Q: The target is a bacterial HypC/HybG/HupF family hydrogenase formation chaperone: MCLAIPAKVISVEGKLATVELAGTRAQARLDALGEEVRAGDWLLIHTGFAIRRLDPQDAQETLKLFDELFSSLEREDAG

The starting binder is an antibody Fv: VH: QVQLQQWGAGLLKPSETLSLTCGVYGESRGLYRYSWVRQPPGKRLEWIGEISRSGSTLYHPSLKSRVTISLDMSKNQFSLNLTSVTAADTAVYFCARGGQLTTFGFDPWGQGTLVTVSS VL: DIQMTQSPSFVSASVGDRVTITCRASQGIGYSLAWYQQKPGKAPKLVIYAASNLQSGVPSRFSGSGSGTEFTLTISSLQPEDFATYYCQHDLDGYSFGQGTKLEIK

Predicted starting complex, target first:
């Protein structure tokens, strides 16, 4: 299953953003967004592309959901 | 709920190595990141560095050459080593927990350890 | 290298007053800002994260606002336990703290 992951924009150069994603630095394409993206924005990233802007609370709630999902999968795998 | 407690020697001579340990209690899950932060007397807080549960580290550029943060997964502890200390390293040192997968502020904090570097 | 500047450095106020503290970033940081309360001899306590979100367990008289380069922390009706030093902190890329604002009883 391919999940869209929240990422924080660190910097932007043209249609390419450097983001913090899952605790690491990565690059994301902005071609699919019709809005200007700036440092400090939150984005949903899917397969290297930003697909939606998030406000910070939505990003935090989404990241908490991912943590719950990963914790649940760890229990099942450890069994 | 989650508590951080820290310990280590608080009195050092110049050129010695500062070594502090922080224990994480009441947390069995989550992809949190853990930081060390210091506060010189009467001055602002200064972030030192962080470590993730995977062992990945990030350090403040001004301290990077002297800082090592380590993780002991079996004890749920992380540590700070700061080499070649001087009087400028005198501060209260705190451990603190950052957010899951990314940072949404530091919460909770350890109780603080005053480290004094004498001349 | 993002510098955080607070104003004022010092506030003298009475119980019941409305107090506003300002924090400015040297470059745009979006909403990547937190506010902390610190009492003497204690660790900082998180009050606001992501510019405007109230941390669990923090009284609703605290609020945060702003984005980009200018942010405010407001206490709507000051209580005796609110006398402390307040710090802002960015978390955009690395972390740095403001110099603090000391809030004292008038």
């Amino acid at each position: 299953m391919c999940l869209a992951i929240p990422a924080k924009v660190i910097s932007v150069e043209g249609k390419l953003a450097t983001v913090e994603l899952a605790g690491t630095r990565a690059q994301a394409r902005l071609d699919a967004l019709g809005e200007e993206v700036r440092a400090g924005d939150w984005l949903l990233i899917h397969t290297g592309f930003a697909i939606r802007r998030l406000d910070p609370q939505d990003a935090q709630e989404t990241l908490k959901l991912f943590d719950e999902l990963f914790s649940s999968l760890e229990r099942e795998d450890a069994g | 709920q989650v508590q951080l407690q820290q310990w280590g020697a608080g009195l050092l001579k110049p050129s010695e190595t500062l070594s502090l340990t922080c224990g994480v209690y009441g947390e069995s899950r989550g992809l949190y990141r853990y930081s060390w932060v210091r506060q010189p007397p009467g001055k602002r807080l200064e972030w030192i560095g962080e470590i993730s549960r995977s062992g990945s580290t990030l350090y403040h550029p001004s301290l990077k050459s002297r800082v090592t943060i380590s993780l002991d997964m079996s004890k749920n502890q992380f540590s700070l080593n700061l080499t070649s200390v001087t009087a400028a390293d005198t501060a209260v040192y705190f451990c603190a927990r950052g957010g899951q997968l990314t940072t949404f502020g530091f919460d909770p904090w350890g109780q603080g350890t005053l480290v004094t570097v004498s001349s | 290298d993002i510098q955080m500047t607070q104003s004022p450095s010092f506030v003298s106020a009475s119980v019941g007053d409305r107090v506003t503290i300002t924090c400015r970033a040297s470059q745009g940081i979006g909403y990547s800002l937190a506010w902390y309360q610190q009492k003497p001899g204690k660790a900082p306590k998180l009050v606001i994260y992501a510019a405007s979100n109230l941390q669990s367990g923090v009284p609703s008289r605290f609020s945060g606002s702003g984005s980009g380069t200018e942010f405010t922390l407001t206490i709507s009706s000051l209580q005796p336990e609110d006398f402390a030093t307040y710090y802002c902190q960015h978390d955009l890329d690395g972390y740095s703290f403001g110099q603090g604002t000391k809030l004292e009883i008038k």

How does it sit?

A: All structures and changes in binding here are computed, not measured. H: and L: mark the binder's heavy and light chains, each numbered sequentially; target residues have no prefix.

In CDR-H3, H:L101, H:T102 and H:F104 cover W42 and L63, while H:Q100 hydrogen-bonds to D67. H:L31 rests on F70 and L:Y31 on P56. The CDR-L3 backbone hydrogen-bonds to K8, and salt bridges join H:R33 to E20 and L:D93 to R25.

Q: What does the first trial, H:L31Q/L:L92P, do?

A: Computed binding goes down. The leucines lay against F70 and A39, with backbone hydrogen bonds to D67 and K8. The variant cannot be placed reliably, so lost nonpolar packing is only a possible cause.

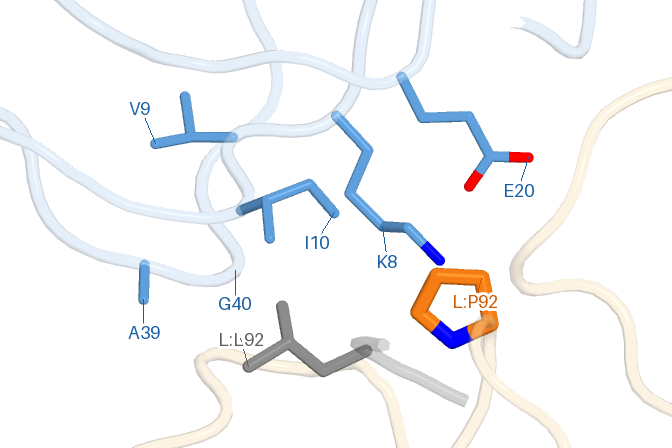
L:L92P overlaid on the earlier pose near K8 and A39, with the old side chain gray, the new orange and target residues blue. The close-ups each come from a single predicted structure, whose polar contacts are dashed; a bond that most other predictions lack is treated as absent in the text.

Q: And L:Y49R/L:L92Q?

A: It is predicted to bind worse than the start. L:Y49 hydrogen-bonded to Q60, and L:L92 touched A39. Where their replacements sit is uncertain.

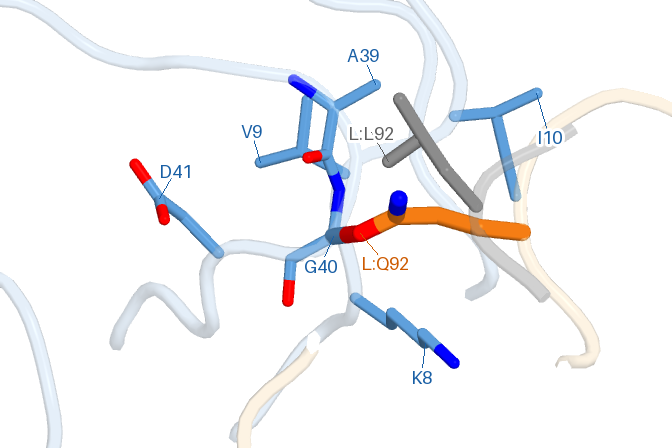
L:L92Q near K8, I10 and A39.

Q: What about H:L101F/H:T103P?

A: This pair outperforms the start in silico and becomes the best design so far. H:L101 packed only against L63, whereas phenylalanine also reaches I5, A22, F66, D67 and F70, suggesting that the ring fills a broad, mostly hydrophobic patch. H:T103 had no stable contact; proline there meets W42 as H:T102 leaves it. Either mutation could be responsible.

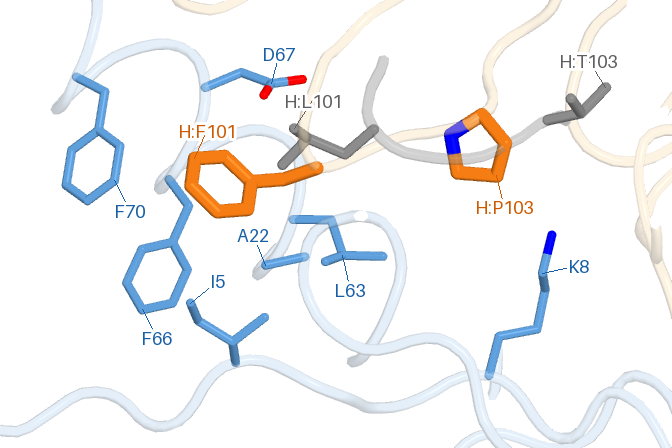
H:L101F/H:T103P with I5, L63, F66 and F70.

Q: Building on that, H:L31S/L:I29T?

A: Computed binding is about the same, so neither is kept. H:S31 only grazes F70, where leucine packed, and position L:29 stays at the fringe of A39 and G40. New hydrogen bonds from the H:T102 backbone to D67 and from L:N53 to Q57 may compensate.

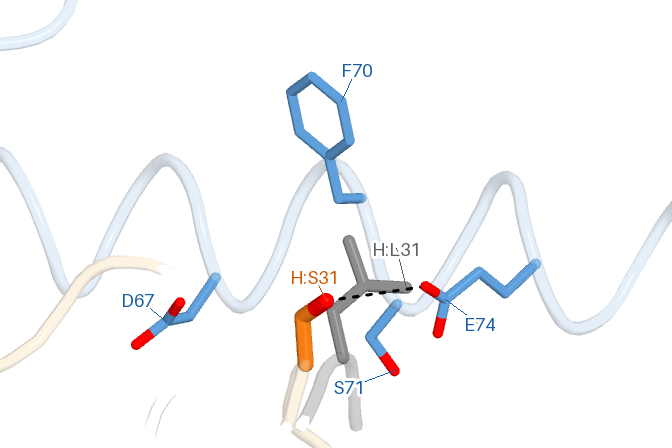
H:L31S near D67 and F70, with the old binder overlaid on the new pose.

Q: How does H:Q100L/L:Y49H fare?

A: It is roughly level by the score and is set aside. Position H:100 trades a hydrogen bond to the A22 backbone for packing on that residue, plausibly an even exchange. L:Y49 by now only brushed K64, and histidine finds no lasting partner.

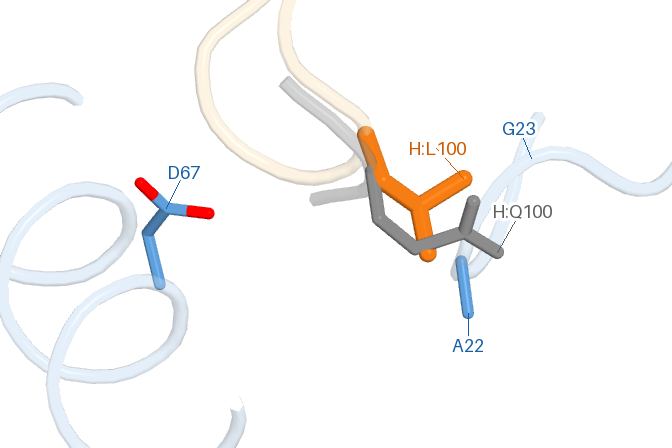
H:Q100L beside A22, G23 and D67.

Q: What happens with H:G99K/L:Y31F?

A: Computed binding goes up sharply, making this the best design so far. H:G99 hardly reached D67, but lysine lies against it and forms a salt bridge. L:Y31 touched only P56, while phenylalanine contacts W42, P56, A59, Q60 and L63, perhaps because it has no hydroxyl to bury.

CDR-H1 also gains backbone hydrogen bonds to F70 and L73 and a salt bridge from H:R29 to E74, though it loses a bond to S71. The two mutations' shares cannot be separated.

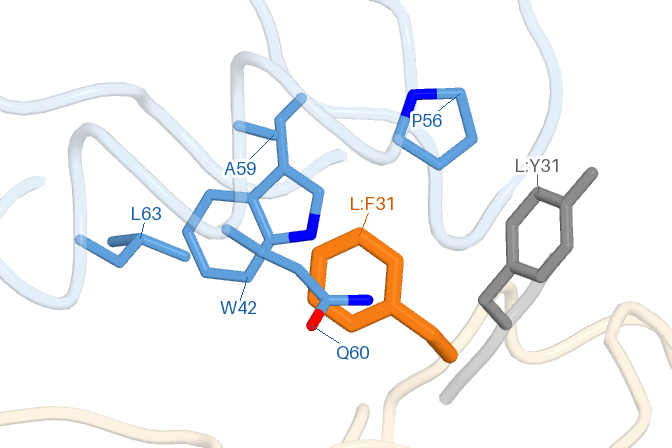
L:Y31F among W42, P56, A59, Q60 and L63.

Q: And H:R29K/H:Q100I on top of those?

A: The result is superior by the score, and both are carried forward. H:K29 still touches E74 but lacks arginine's salt bridge. H:I100 keeps glutamine's contact with F70 and adds A22, while H:F101 picks up P6 and W42. The added nonpolar packing may outweigh the lost charge pair.

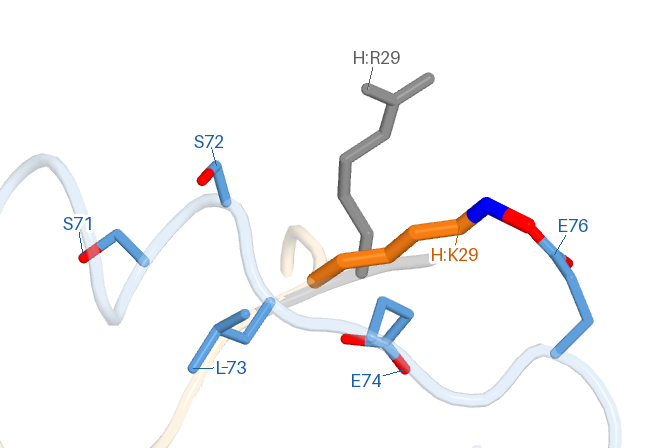
H:R29K near L73, E74 and E76.

Q: What comes of L:F31Y/L:D93Y?

A: It is predicted to bind far worse than the best design so far. With its hydroxyl restored, L:Y31 again touches only P56. L:Y93 stays on I10 but loses aspartate's salt bridge to R25. The pose shifts too, and H:I100 leaves F70. This fits a preference for phenylalanine at L:31, though the lost charge could also matter.

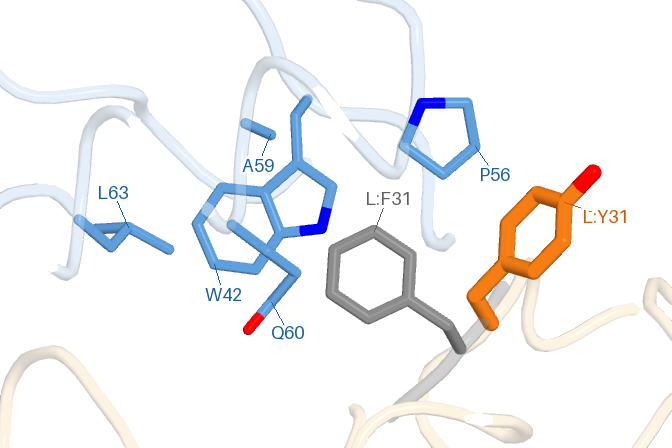
L:F31Y with W42, P56 and L63.

Q: How about L:G30F/L:A50L?

A: The pair underperforms in silico. Both small residues were scarcely in contact; now L:F30 meets G40, W42 and P56, and L:L50 meets K64. That extra packing does not explain the decline, but H:E50 comes close to E20, and repulsion between the acids may contribute.

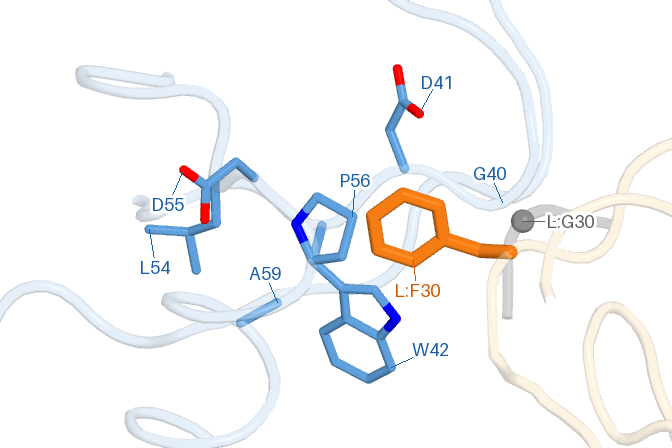
L:G30F near G40, W42 and P56.

Q: What does H:K99Y/L:L92W give?

A: Computed binding goes down steeply. Tyrosine cannot replace the H:K99 salt bridge to D67, and tryptophan may be too bulky where L:L92 fitted against K8 and A39. Without a dependable pose, both explanations are tentative.

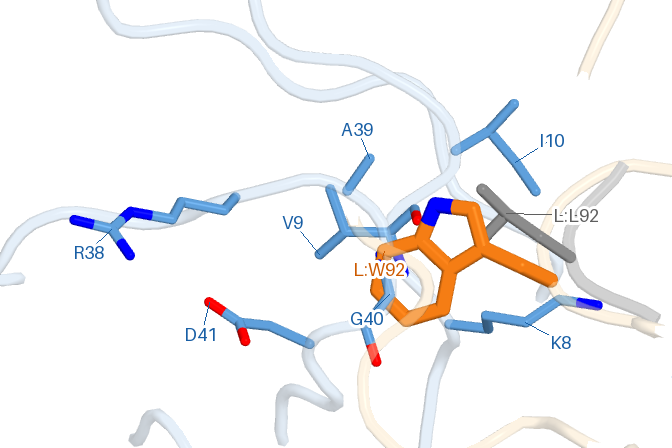
L:L92W overlaid on the earlier pose near K8, I10 and A39.

Q: And L:F31M/L:A50Y?

A: This is computed to be unfavorable. Methionine retains only P56 from the ring's contacts. L:Y50, where alanine skimmed Q60, packs against P56 and Q60 and hydrogen-bonds to W42 and the P56 backbone. Those gains apparently fail to offset the losses, which include H:F101 parting from P6 and W42.

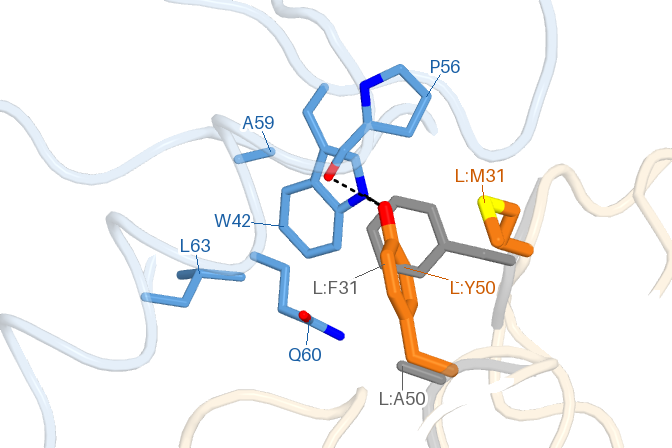
L:F31M/L:A50Y with W42, P56 and Q60.

Q: What is the effect of H:R33Y/H:F101H?

A: It is far inferior by the score. H:R33 paired with E20, and H:F101 sat among P6, W42, L63, F66 and F70. No trustworthy pose emerges, but removing the charge and putting polar histidine in a hydrophobic patch could both be costly.

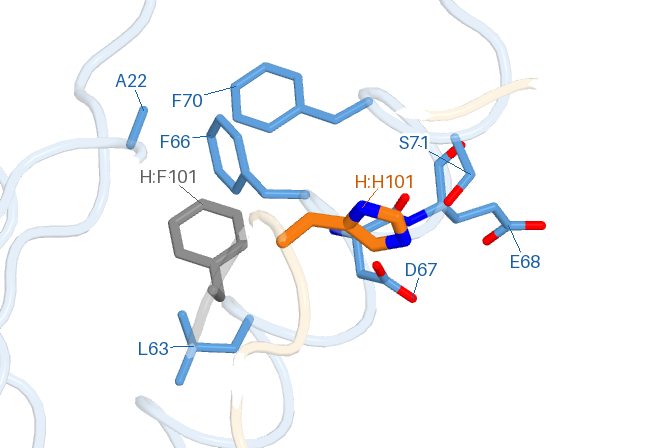
H:F101H overlaid on the earlier pose near L63, F66 and F70.

Q: And H:K29Y/H:F101I?

A: Predicted binding hardly changes, and the best design so far stands. Isoleucine keeps F66 and F70 and adds I5, giving up P6, W42 and L63, so an aliphatic side chain may serve here too. H:Y29 loosens lysine's contact with E74, while H:Y32 gains a hydrogen bond to it.

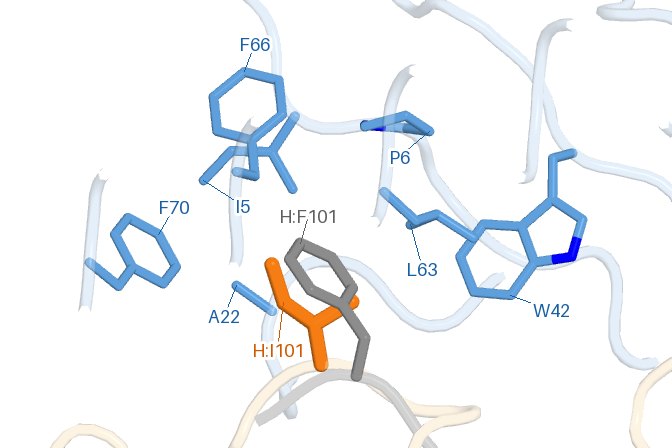
H:F101I with I5, W42, F66 and F70.

Q: How does H:R33T/H:I100L compare?

A: It underperforms greatly in silico, with no reliable placement. Threonine cannot form the E20 salt bridge, and leucine reshapes the side chain that lay on A22 and F70. Leucine at H:100 was tolerated in an earlier design, so suspicion falls on losing H:R33, although no trial isolates it.

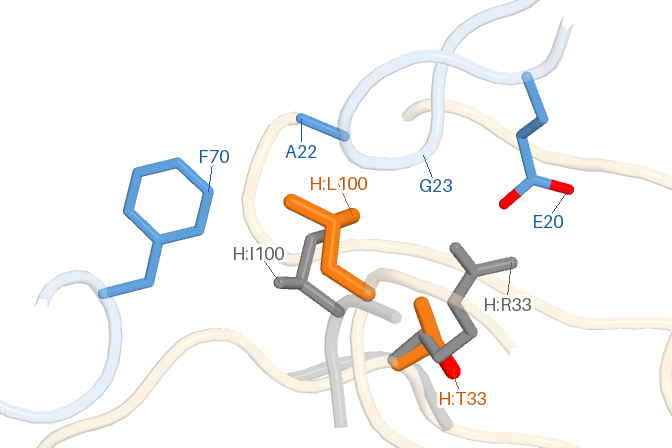
H:R33T/H:I100L overlaid on the earlier pose near E20, A22 and F70.

Q: What about H:T102I/L:L92S?

A: The variant is predicted to bind much worse. H:T102 and the L:L92 backbone both hydrogen-bonded to K8, and both bonds disappear. Isoleucine makes no consistent contact, and serine loses leucine's packing on K8 and A39. H:I100 and H:F101 also shed contacts, suggesting that the hold on K8 helps seat CDR-H3.

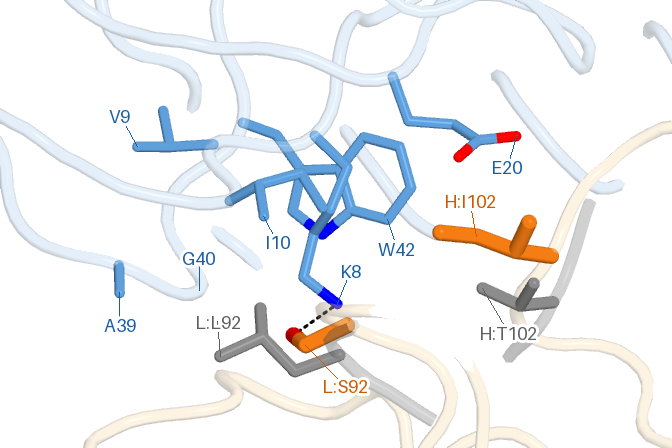
H:T102I/L:L92S around K8, I10 and A39.

Q: And H:K29Y/L:N53Y?

A: Computed binding goes down. Where lysine touched E74, H:Y29 spreads over S71, E74, R75 and A78. L:Y53 rests on Q60 but loses asparagine's hydrogen bonds to Q60 and K64, and central packing on W42, L63 and F70 thins. The new peripheral contacts seem a poor substitute.

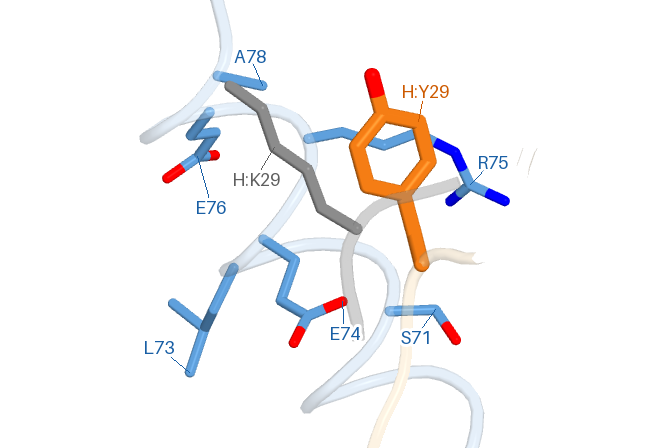
H:K29Y beside S71, E74, R75 and A78.

Q: What does H:G30D/L:N53D do?

A: It is computed to be strongly unfavorable. H:G30 bonded backbone to backbone with L73, and L:N53 bonded to Q60 and K64. Aspartate might restrict a conformation that glycine allows, and it lacks asparagine's side-chain donor, but the new pose is too uncertain to tell.

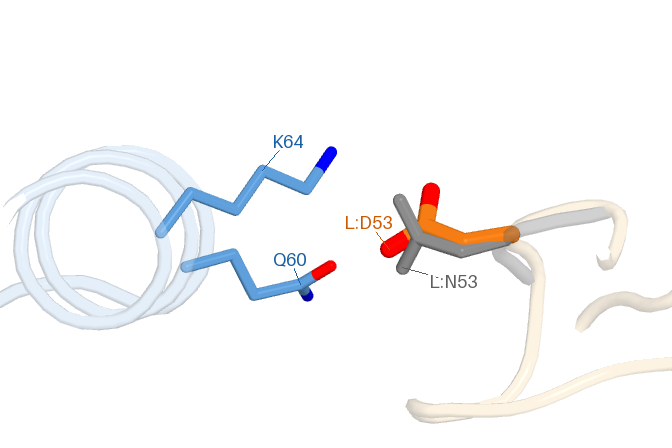
L:N53D overlaid on the earlier pose near Q60 and K64.

Q: Which design is best overall?

A: The one carrying H:R29K/H:G99K/H:Q100I/H:L101F/H:T103P/L:Y31F, predicted to bind far better than the start: VH: QVQLQQWGAGLLKPSETLSLTCGVYGESKGLYRYSWVRQPPGKRLEWIGEISRSGSTLYHPSLKSRVTISLDMSKNQFSLNLTSVTAADTAVYFCARGKIFTPFGFDPWGQGTLVTVSS VL: DIQMTQSPSFVSASVGDRVTITCRASQGIGFSLAWYQQKPGKAPKLVIYAASNLQSGVPSRFSGSGSGTEFTLTISSLQPEDFATYYCQHDLDGYSFGQGTKLEIK

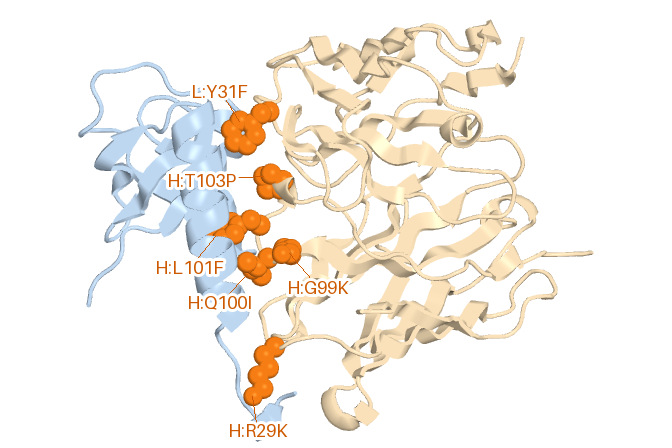
The final complex, with the target pale blue, the binder pale orange and side chains that differ from the start as orange spheres.

Q: What does this target want from a binder?

A: The predictions favor a hydrophobic center: H:I100 on A22 and F70, phenylalanine or perhaps isoleucine at H:101 against F66 and F70, H:P103 on W42, and L:F31 among W42, P56 and L63. Around it they favor complementary charges, with H:K99 at D67, H:R33 at E20 and L:D93 at R25. Hydrogen bonds complete the interface, from H:T102 and the L:L92 backbone to K8, L:N53 to Q60 and K64, and the H:G30 backbone to L73.

Because mutations came in pairs, each preference is an inference. The predictions argue against removing those three salt bridges, replacing L:L92 or L:N53, putting polar groups at H:101 or L:31, and adding bulk at the rim at the expense of central packing.